The target is the pyocin activator protein PrtN from Comamonadaceae, possibly a single domain of it: MSILTQMVLIEKHGLRVDLEGLAKILDTTPPNLRRRISEQTLQIPTYVDGGKRWADIRDVAEYLDARRAEARQMHAHGARGLEVV

The starting design is a 74-residue minibinder: DFFFDEEDRRRRRRRRERRELRRLAAELYPQFLREIRAALAAAHHHHGHSRSVARYIRFLVEKFLRFLRKVLSA

Backbone model:
């Protein structure tokens, strides 16, 4: 797991985000997030506290790292003729 | 007294959050050092790529310092 994502997100958002903050991070809208939560298709755990829905920032960082790893796997699978490491 | 209980709950939560951030900083510091060492080791295996490694290390240090500023200001 990359520490970079955790450090950046914690510096910007603290230890948790509400749905508005989560929507900004994921480049989507709060209604879309609510729909995905209702359909159980959002891959980030959320919880209710104080009448608001939150996500732990570390769970958000883990999700982003997983998406990055998936993208890198797909790129490496298709890449040929790269420099000798 | 209900209002005092509410303020006390908020204060305790802020203290817990500050402790959590400091614990996380202490945990991330050795990982940060390992990342720097790994980048330097990779540079020694790839002759002529030291400029890109230096840029990466500078970027990583910048982000760690910004994170530390957040922790210390909590």
């Amino acid at each position: 797991m990359s520490i970079l994502t955790q450090m950046v997100l914690i510096e910007k958002h603290g230890l948790r985000v509400d749905l508005e903050g989560l929507a900004k991070i994921l480049d989507t809208t709060p209604p879309n997030l609510r729909r995905r939560i209702s359909e159980q298709t959002l891959q980030i755990p959320t919880y209710v506290d104080g009448g608001k829905r939150w996500a732990d920032i570390r769970d958000v960082a883990e999700y982003l790292d997983a998406r990055r790893a998936e993208a890198r796997q797909m790129h490496a699978h298709g890449a040929r003729g790269l420099e000798v490491v | 007294d209900f209002f005092f209980d509410e303020e006390d709950r908020r204060r305790r939560r802020r203290r817990r959050e500050r402790r959590e951030l400091r614990r996380l900083a202490a945990e991330l510091y050795p990982q940060f050092l390992r990342e720097i060492r790994a980048a330097l080791a990779a540079a020694h295996h790839h002759h002529g790529h030291s400029r890109s490694v230096a840029r990466y290390i500078r970027f990583l240090v910048e982000k760690f310092l910004r994170f530390l500023r957040k922790v210390l200001s909590a």

The site is largely hydrophobic, with charges around it. A target helix presents I3, L4, M7, V8 and I10 beside the acidic E11, and the following loop presents L15, with the basic R16 and R58 nearby. The binder's first helix lies against target L15, I10 and I3, while its second covers target L4, M7, V8, I10 and E11.

Each mutant is made from the best design so far, the baseline, and compared with it. Substitutions always refer to the binder. All structures and binding effects here are computed, and only experiments could confirm them.

We begin with R13K/L21F in the first helix. Binder R13 sits close to the like charge of target R16, and binder L21 rests against target L15. The calculation strongly disfavors this mutant. It yields no reliable bound structure, so there are no new contacts to inspect, and this pair alone cannot tell us which substitution does the harm.

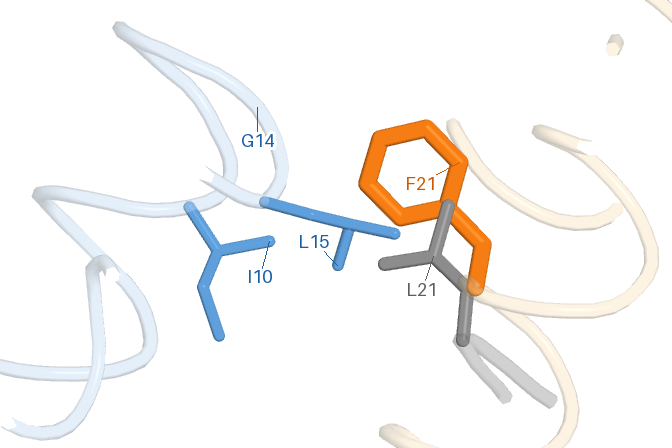
L21F near target I10, G14 and L15, with the old side chain in gray, the new one in orange and target residues in blue. Dashes in these pictures mark polar contacts in a single prediction; some don't hold up in repeat predictions, and the text doesn't count them.

R13K by itself exchanges the arginine near target R16 for another positive residue. This mutant is expected to be a much weaker binder, again with no dependable placement on the target. The lysine is therefore enough to cause a large loss, and the effect of L21F remains unknown. Since the charge is unchanged, simple repulsion does not explain the result.

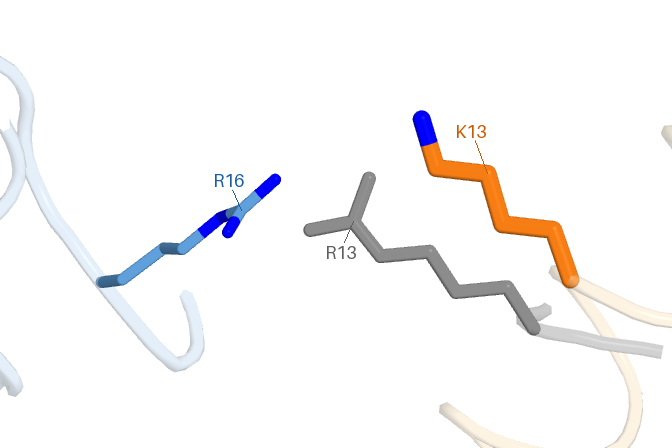
R13K beside target R16.

R13Y/A42R puts a neutral aromatic residue in place of the arginine near target R16 and replaces a first-helix alanine that has no consistent target contact. The pair is strongly favored by the calculation and becomes the baseline. Binder Y13 lies against target R16, binder E17 gains a hydrogen bond to the backbone of target L15, and binder R42 makes no lasting contact. Tyrosine plausibly helps by removing a repulsion and offering a ring, a good partner for arginine's flat, positive end, although the two substitutions are not tested separately.

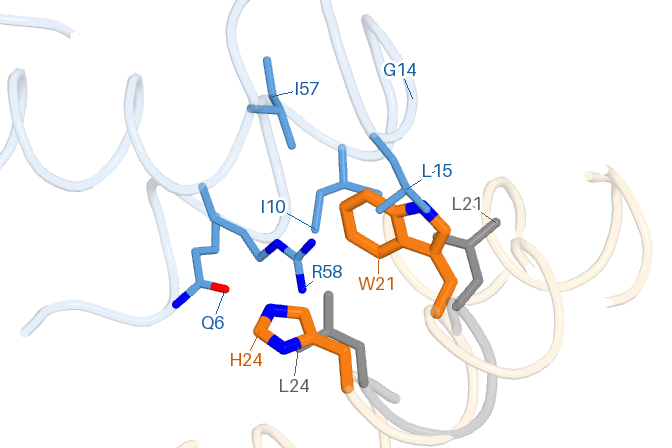
L21W and L24H, overlaid on the earlier design's pose, near target Q6, I10, L15 and R58.

The first helix is also the subject of the mutant that comes between R13K and R13Y/A42R in the series, L21W/L24H/L28I, which is made from the starting design. Its original leucines touch target L15, I10 and I3, respectively. Compared with that design it is heavily disfavored and is dropped, with no trustworthy complex emerging. A bulky ring, a polar ring and a beta-branched side chain may together spoil the hydrophobic face. The baseline from here on therefore carries only R13Y/A42R.

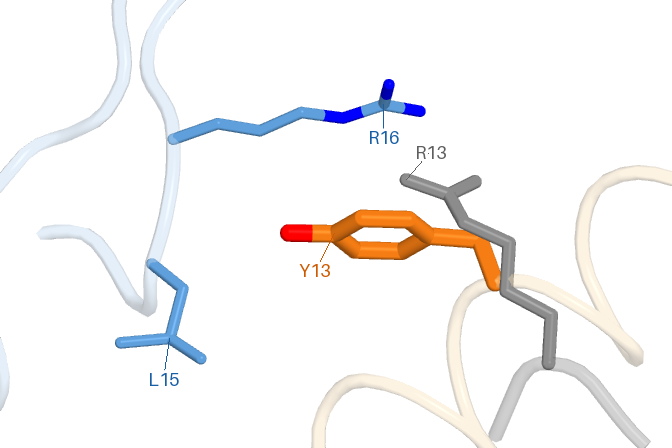
R13Y with target L15 and R16.

In the second helix, F59V/R66Y changes a phenylalanine that touches target L4 and an arginine that lies along target E11. A much weaker binder is expected, and the model cannot settle on a bound arrangement. Valine offers less hydrophobic surface and tyrosine removes a positive charge beside an acid, so either could be responsible.

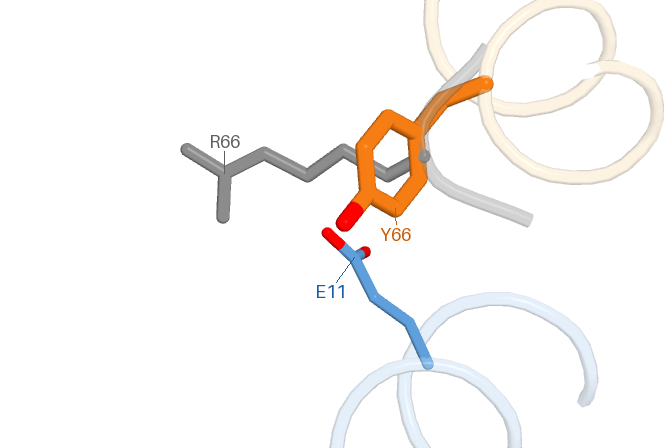
R66Y next to target E11.

F59L/K70M again replaces the ring on target L4, this time along with the lysine resting on target E11. The calculation disfavors it by a wide margin. Binder L59 still reaches target L4, binder M70 shifts to target I10, and binder K63 gains a salt bridge with target E11. These reasonable-looking contacts apparently do not make up for losing the ring, the charge at position 70, or both.

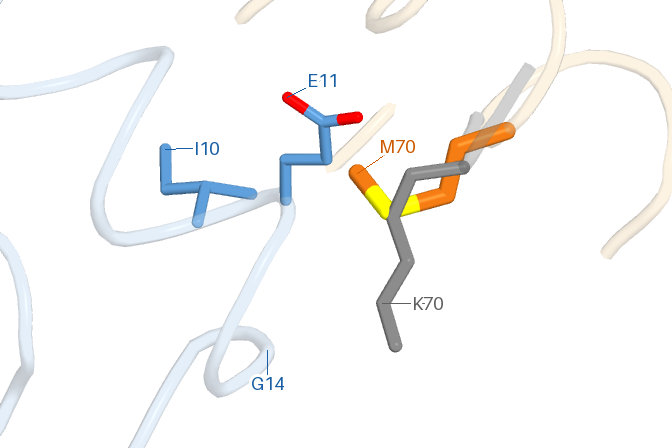
K70M among target I10, E11 and G14.

E17F/E35M/R66Y spans both helices. Binder E17 touches target L15 and hydrogen bonds to its backbone, binder E35 grazes target M1, and binder R66 contacts target E11. This combination is strongly disfavored, and its position on the target is uncertain. A phenylalanine side chain cannot make the glutamate's hydrogen bond, which is one possible cost among the three changes.

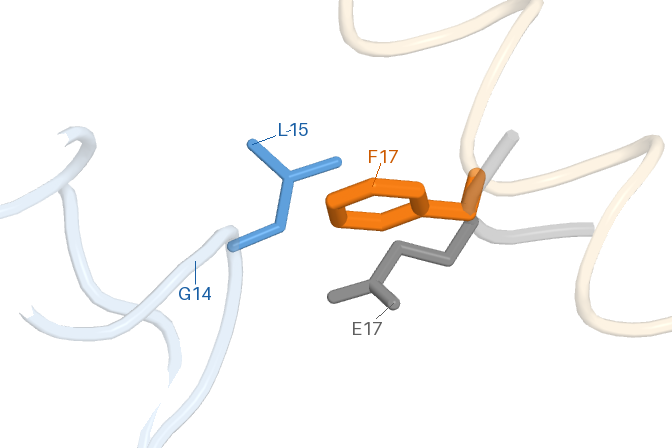
E17F beside target G14 and L15.

F59S changes only the phenylalanine against target L4, making it small and polar. The result is expected to bind much more weakly. Serine keeps no stable contact with the target, which suggests that this baseline depends on hydrophobic bulk at position 59. That reading also fits the mutants containing the smaller valine and leucine, though each carries another change.

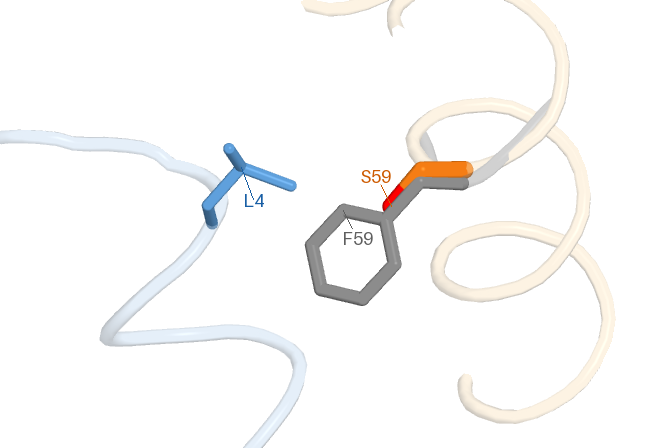
F59S and target L4.

In E17L/K63W, the residues replaced are the glutamate bonded to the backbone of target L15 and a lysine lying across target L4 and V8. The calculation strongly disfavors the pair and gives no clear binding geometry. Loss of the hydrogen bond is again a candidate, as is crowding of the target helix by tryptophan.

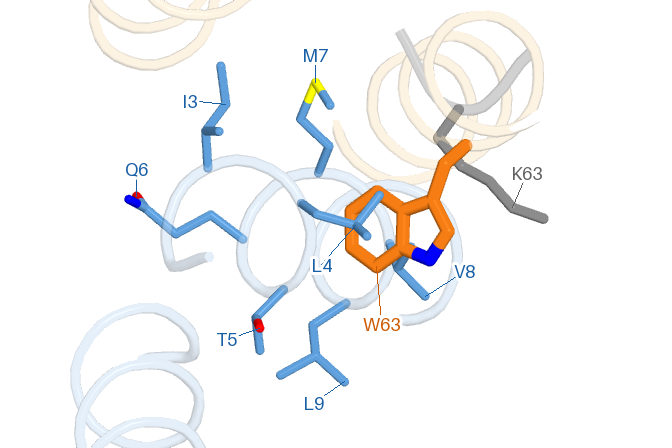
K63W, superimposed on the earlier design's pose, along target residues I3 through L9.

K70V shortens the side chain that leans on target E11 and removes its charge. Predicted binding is essentially unchanged, and the baseline keeps its lysine. Valine still touches target E11, so the lysine's charge seems to add little here. This also makes F59L the likelier culprit in F59L/K70M, although methionine need not behave like valine.

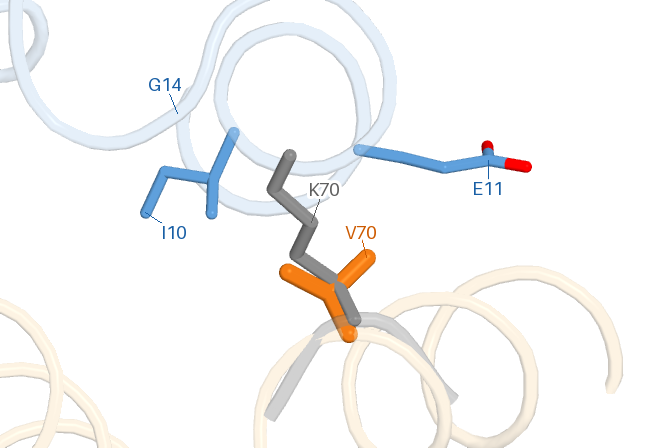
K70V near target I10, E11 and G14.

Q31V alters a first-helix glutamine in contact with target I3. This mutant is expected to be a weaker binder. Valine touches the same target residue, so the contacts do not explain the loss, though its lower tendency to form a helix may contribute.

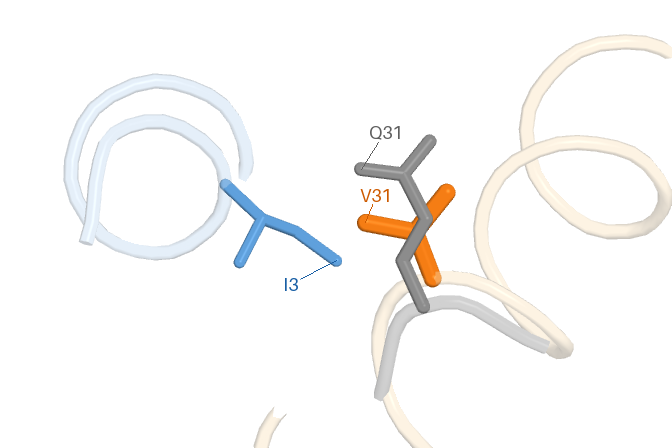
Q31V beside target I3.

One helical turn farther on, E35Y replaces the glutamate that only brushes target M1. It is heavily disfavored by the calculation, with no reliable complex to examine. So marginal an original contact offers no explanation for so large an effect.

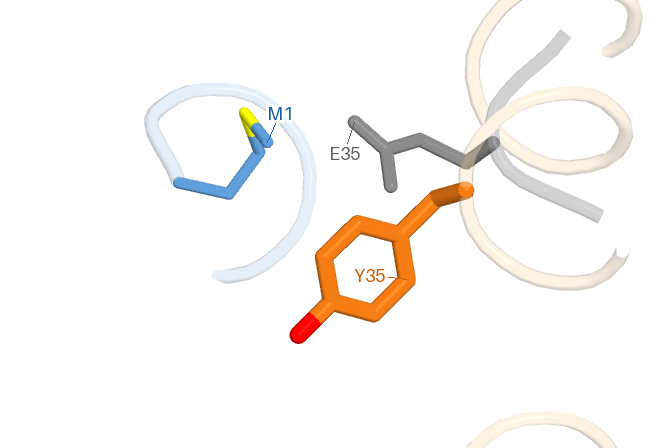
E35Y with target M1.

S50R/K63A/K70R makes three changes in the second helix. Binder S50 has no regular partner on the target, binder K63 lies over target L4 and V8, and binder K70 meets target E11. The calculation favors this mutant, and all three substitutions enter the baseline. Binder R70 keeps the contact with target E11 and adds hydrogen bonds to the backbone of target I10 and E11. Binder A63 only skims target L4, M7 and V8, while binder R50 has no persistent contact. Arginine is well suited to donating hydrogen bonds to carbonyls exposed near the end of a helix, a plausible source of the gain, but its share is not isolated.

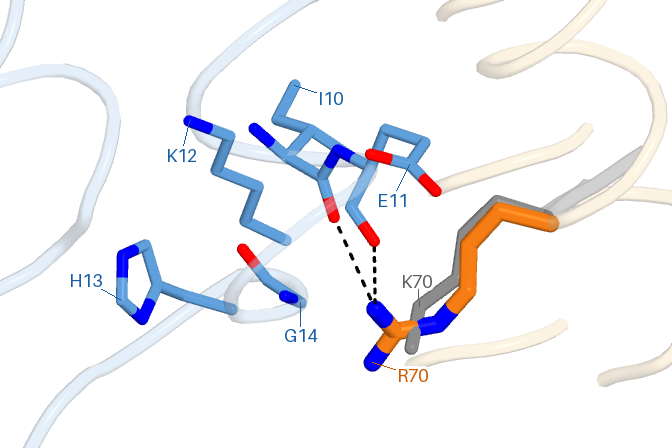
K70R alongside target residues I10 through G14.

L28F/L60F/F67L redistributes aromatic bulk. Binder L28 touches target I3, binder L60 touches target L4, and binder F67 covers target M7 and I10. The expectation is a much weaker binder. Yet binder F28 spreads across target I3, Q6, M7 and I10, binder F60 reaches target I3, L4 and M7, and binder L67 keeps the old partners. Touching more residues need not mean fitting better: the new rings may crowd the interface, or leucine may fill position 67 less well.

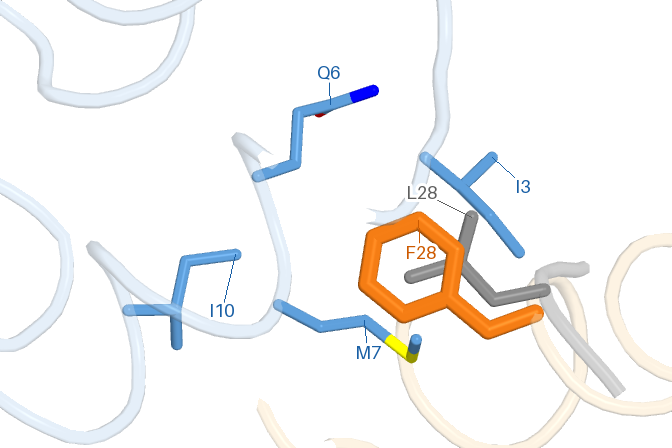
L28F facing target I3, Q6, M7 and I10.

H46R changes a histidine in the binder's connecting loop that makes no sustained target contact. The calculation is about neutral on it, and it is not kept. Arginine also fails to engage the target, which probably accounts for the lack of effect.

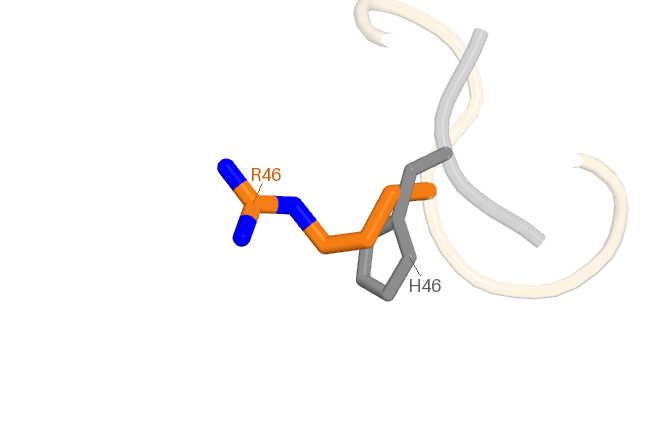
H46R, with no target residue near enough to be shown.

Y13W/L21W/R70F places large rings at three interface positions. Binder Y13 lies on target R16, binder L21 on target L15, and binder R70 bonds to the backbone of target I10 and E11. The mutant is strongly disfavored and has no well-defined binding mode. Phenylalanine cannot supply the arginine's hydrogen bonds, and either tryptophan may be too large for its place.

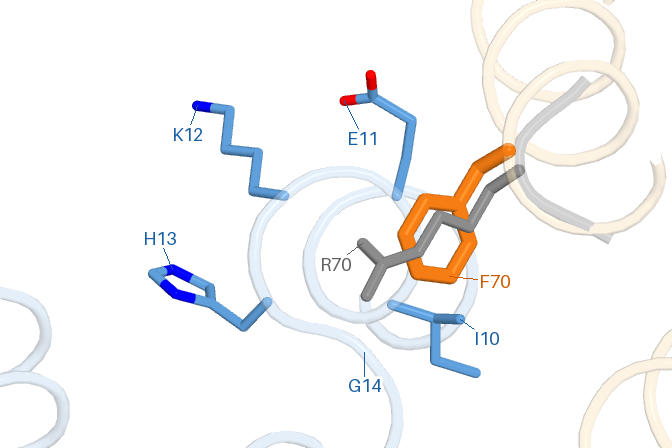
R70F, placed on the earlier design's pose, near target residues I10 through G14.

L28Y is a single change to the leucine against target I3. It is expected to be a stronger binder and becomes the baseline. Tyrosine contacts target I3, Q6 and M7 and forms a hydrogen bond with that glutamine. It probably suits this mixed patch because the ring covers nonpolar surface while the hydroxyl can pair with an amide. The earlier mutant containing L28F lacks that hydroxyl but also changes two other positions, so the comparison does not isolate the bond.

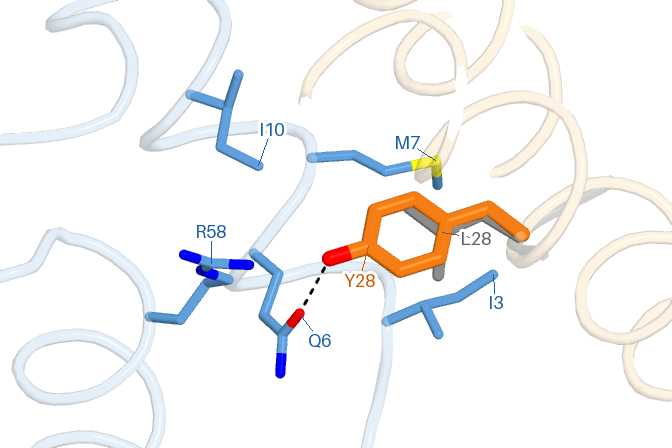
L28Y among target I3, Q6, M7, I10 and R58.

Y28K/Q31F replaces that tyrosine, with its contacts to target I3, Q6 and M7, and the neighboring glutamine on target I3. The calculation disfavors the pair by a large margin. Binder K28 still touches target I3 and hydrogen bonds to target Q6 but loses target M7, and binder F31 hardly reaches target I3. The hydrogen bond appears insufficient when the surrounding packing is reduced, though either substitution could carry the loss.

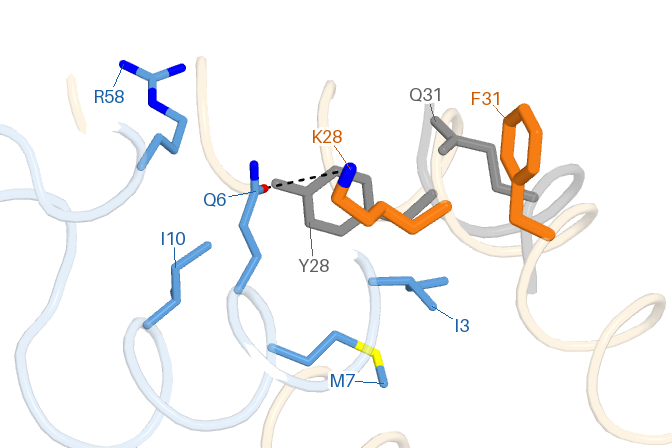
Y28K and Q31F with target I3, Q6, M7, I10 and R58.

E35L/L40I/H46R changes two first-helix residues and the loop histidine, none of which holds a target contact in this baseline. Binding is expected to stay about the same, so the baseline stands. Binder L35 now meets target I3, while the other two remain out of contact. The added hydrophobic contact may be worth little, or may be offset by the other changes.

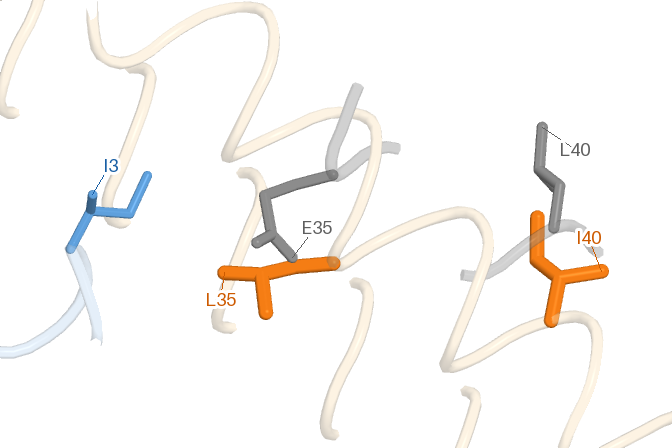
E35L and L40I, shown with target I3.

The best design overall carries R13Y/L28Y/A42R/S50R/K63A/K70R and is expected to be a much stronger binder than the starting design: DFFFDEEDRRRRYRRRERRELRRLAAEYYPQFLREIRAALARAHHHHGHRRSVARYIRFLVEAFLRFLRRVLSA

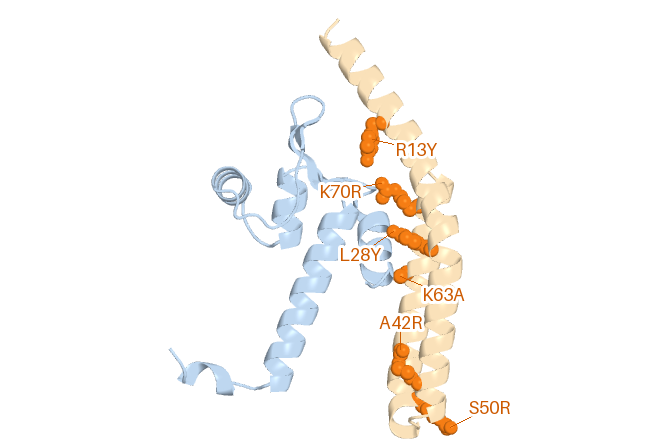
The whole final complex, with the target in pale blue, the binder in pale orange and side chains that differ from the start as orange spheres.

In this confidently modelled complex, the predictions favor a hydrophobic center edged by well-placed polar groups. Binder L21 covers target L15, binder L60 meets target L4, binder F64 and F67 lie on target M7, and the latter ring also reaches target I10. The clearest single gain is tyrosine at position 28, which combines packing with a hydrogen bond to target Q6. Next to it, glutamine is preferred to valine at position 31, against target I3.

Around the edge, the favored design has a neutral tyrosine at position 13 against target R16, a glutamate at 17 bonding to the backbone of target L15, and an arginine at 70 bonding to the backbone of target I10 and E11. Support for these three comes from combined substitutions. Binder E20 and R9 form salt bridges with target R58 and D49, respectively, though neither position is varied, and binder R66 lies along target E11.

The predictions argue against lysine at position 13, tyrosine at 35, and combinations that crowd in large rings or give up the hydrogen bonds to the target backbone. They also argue against shrinking binder F59, although its contact with target L4 is no longer evident in the final complex. Added hydrophobic contact is not reliably rewarded, and what the calculation favors is a side chain whose size and polarity match the patch it faces.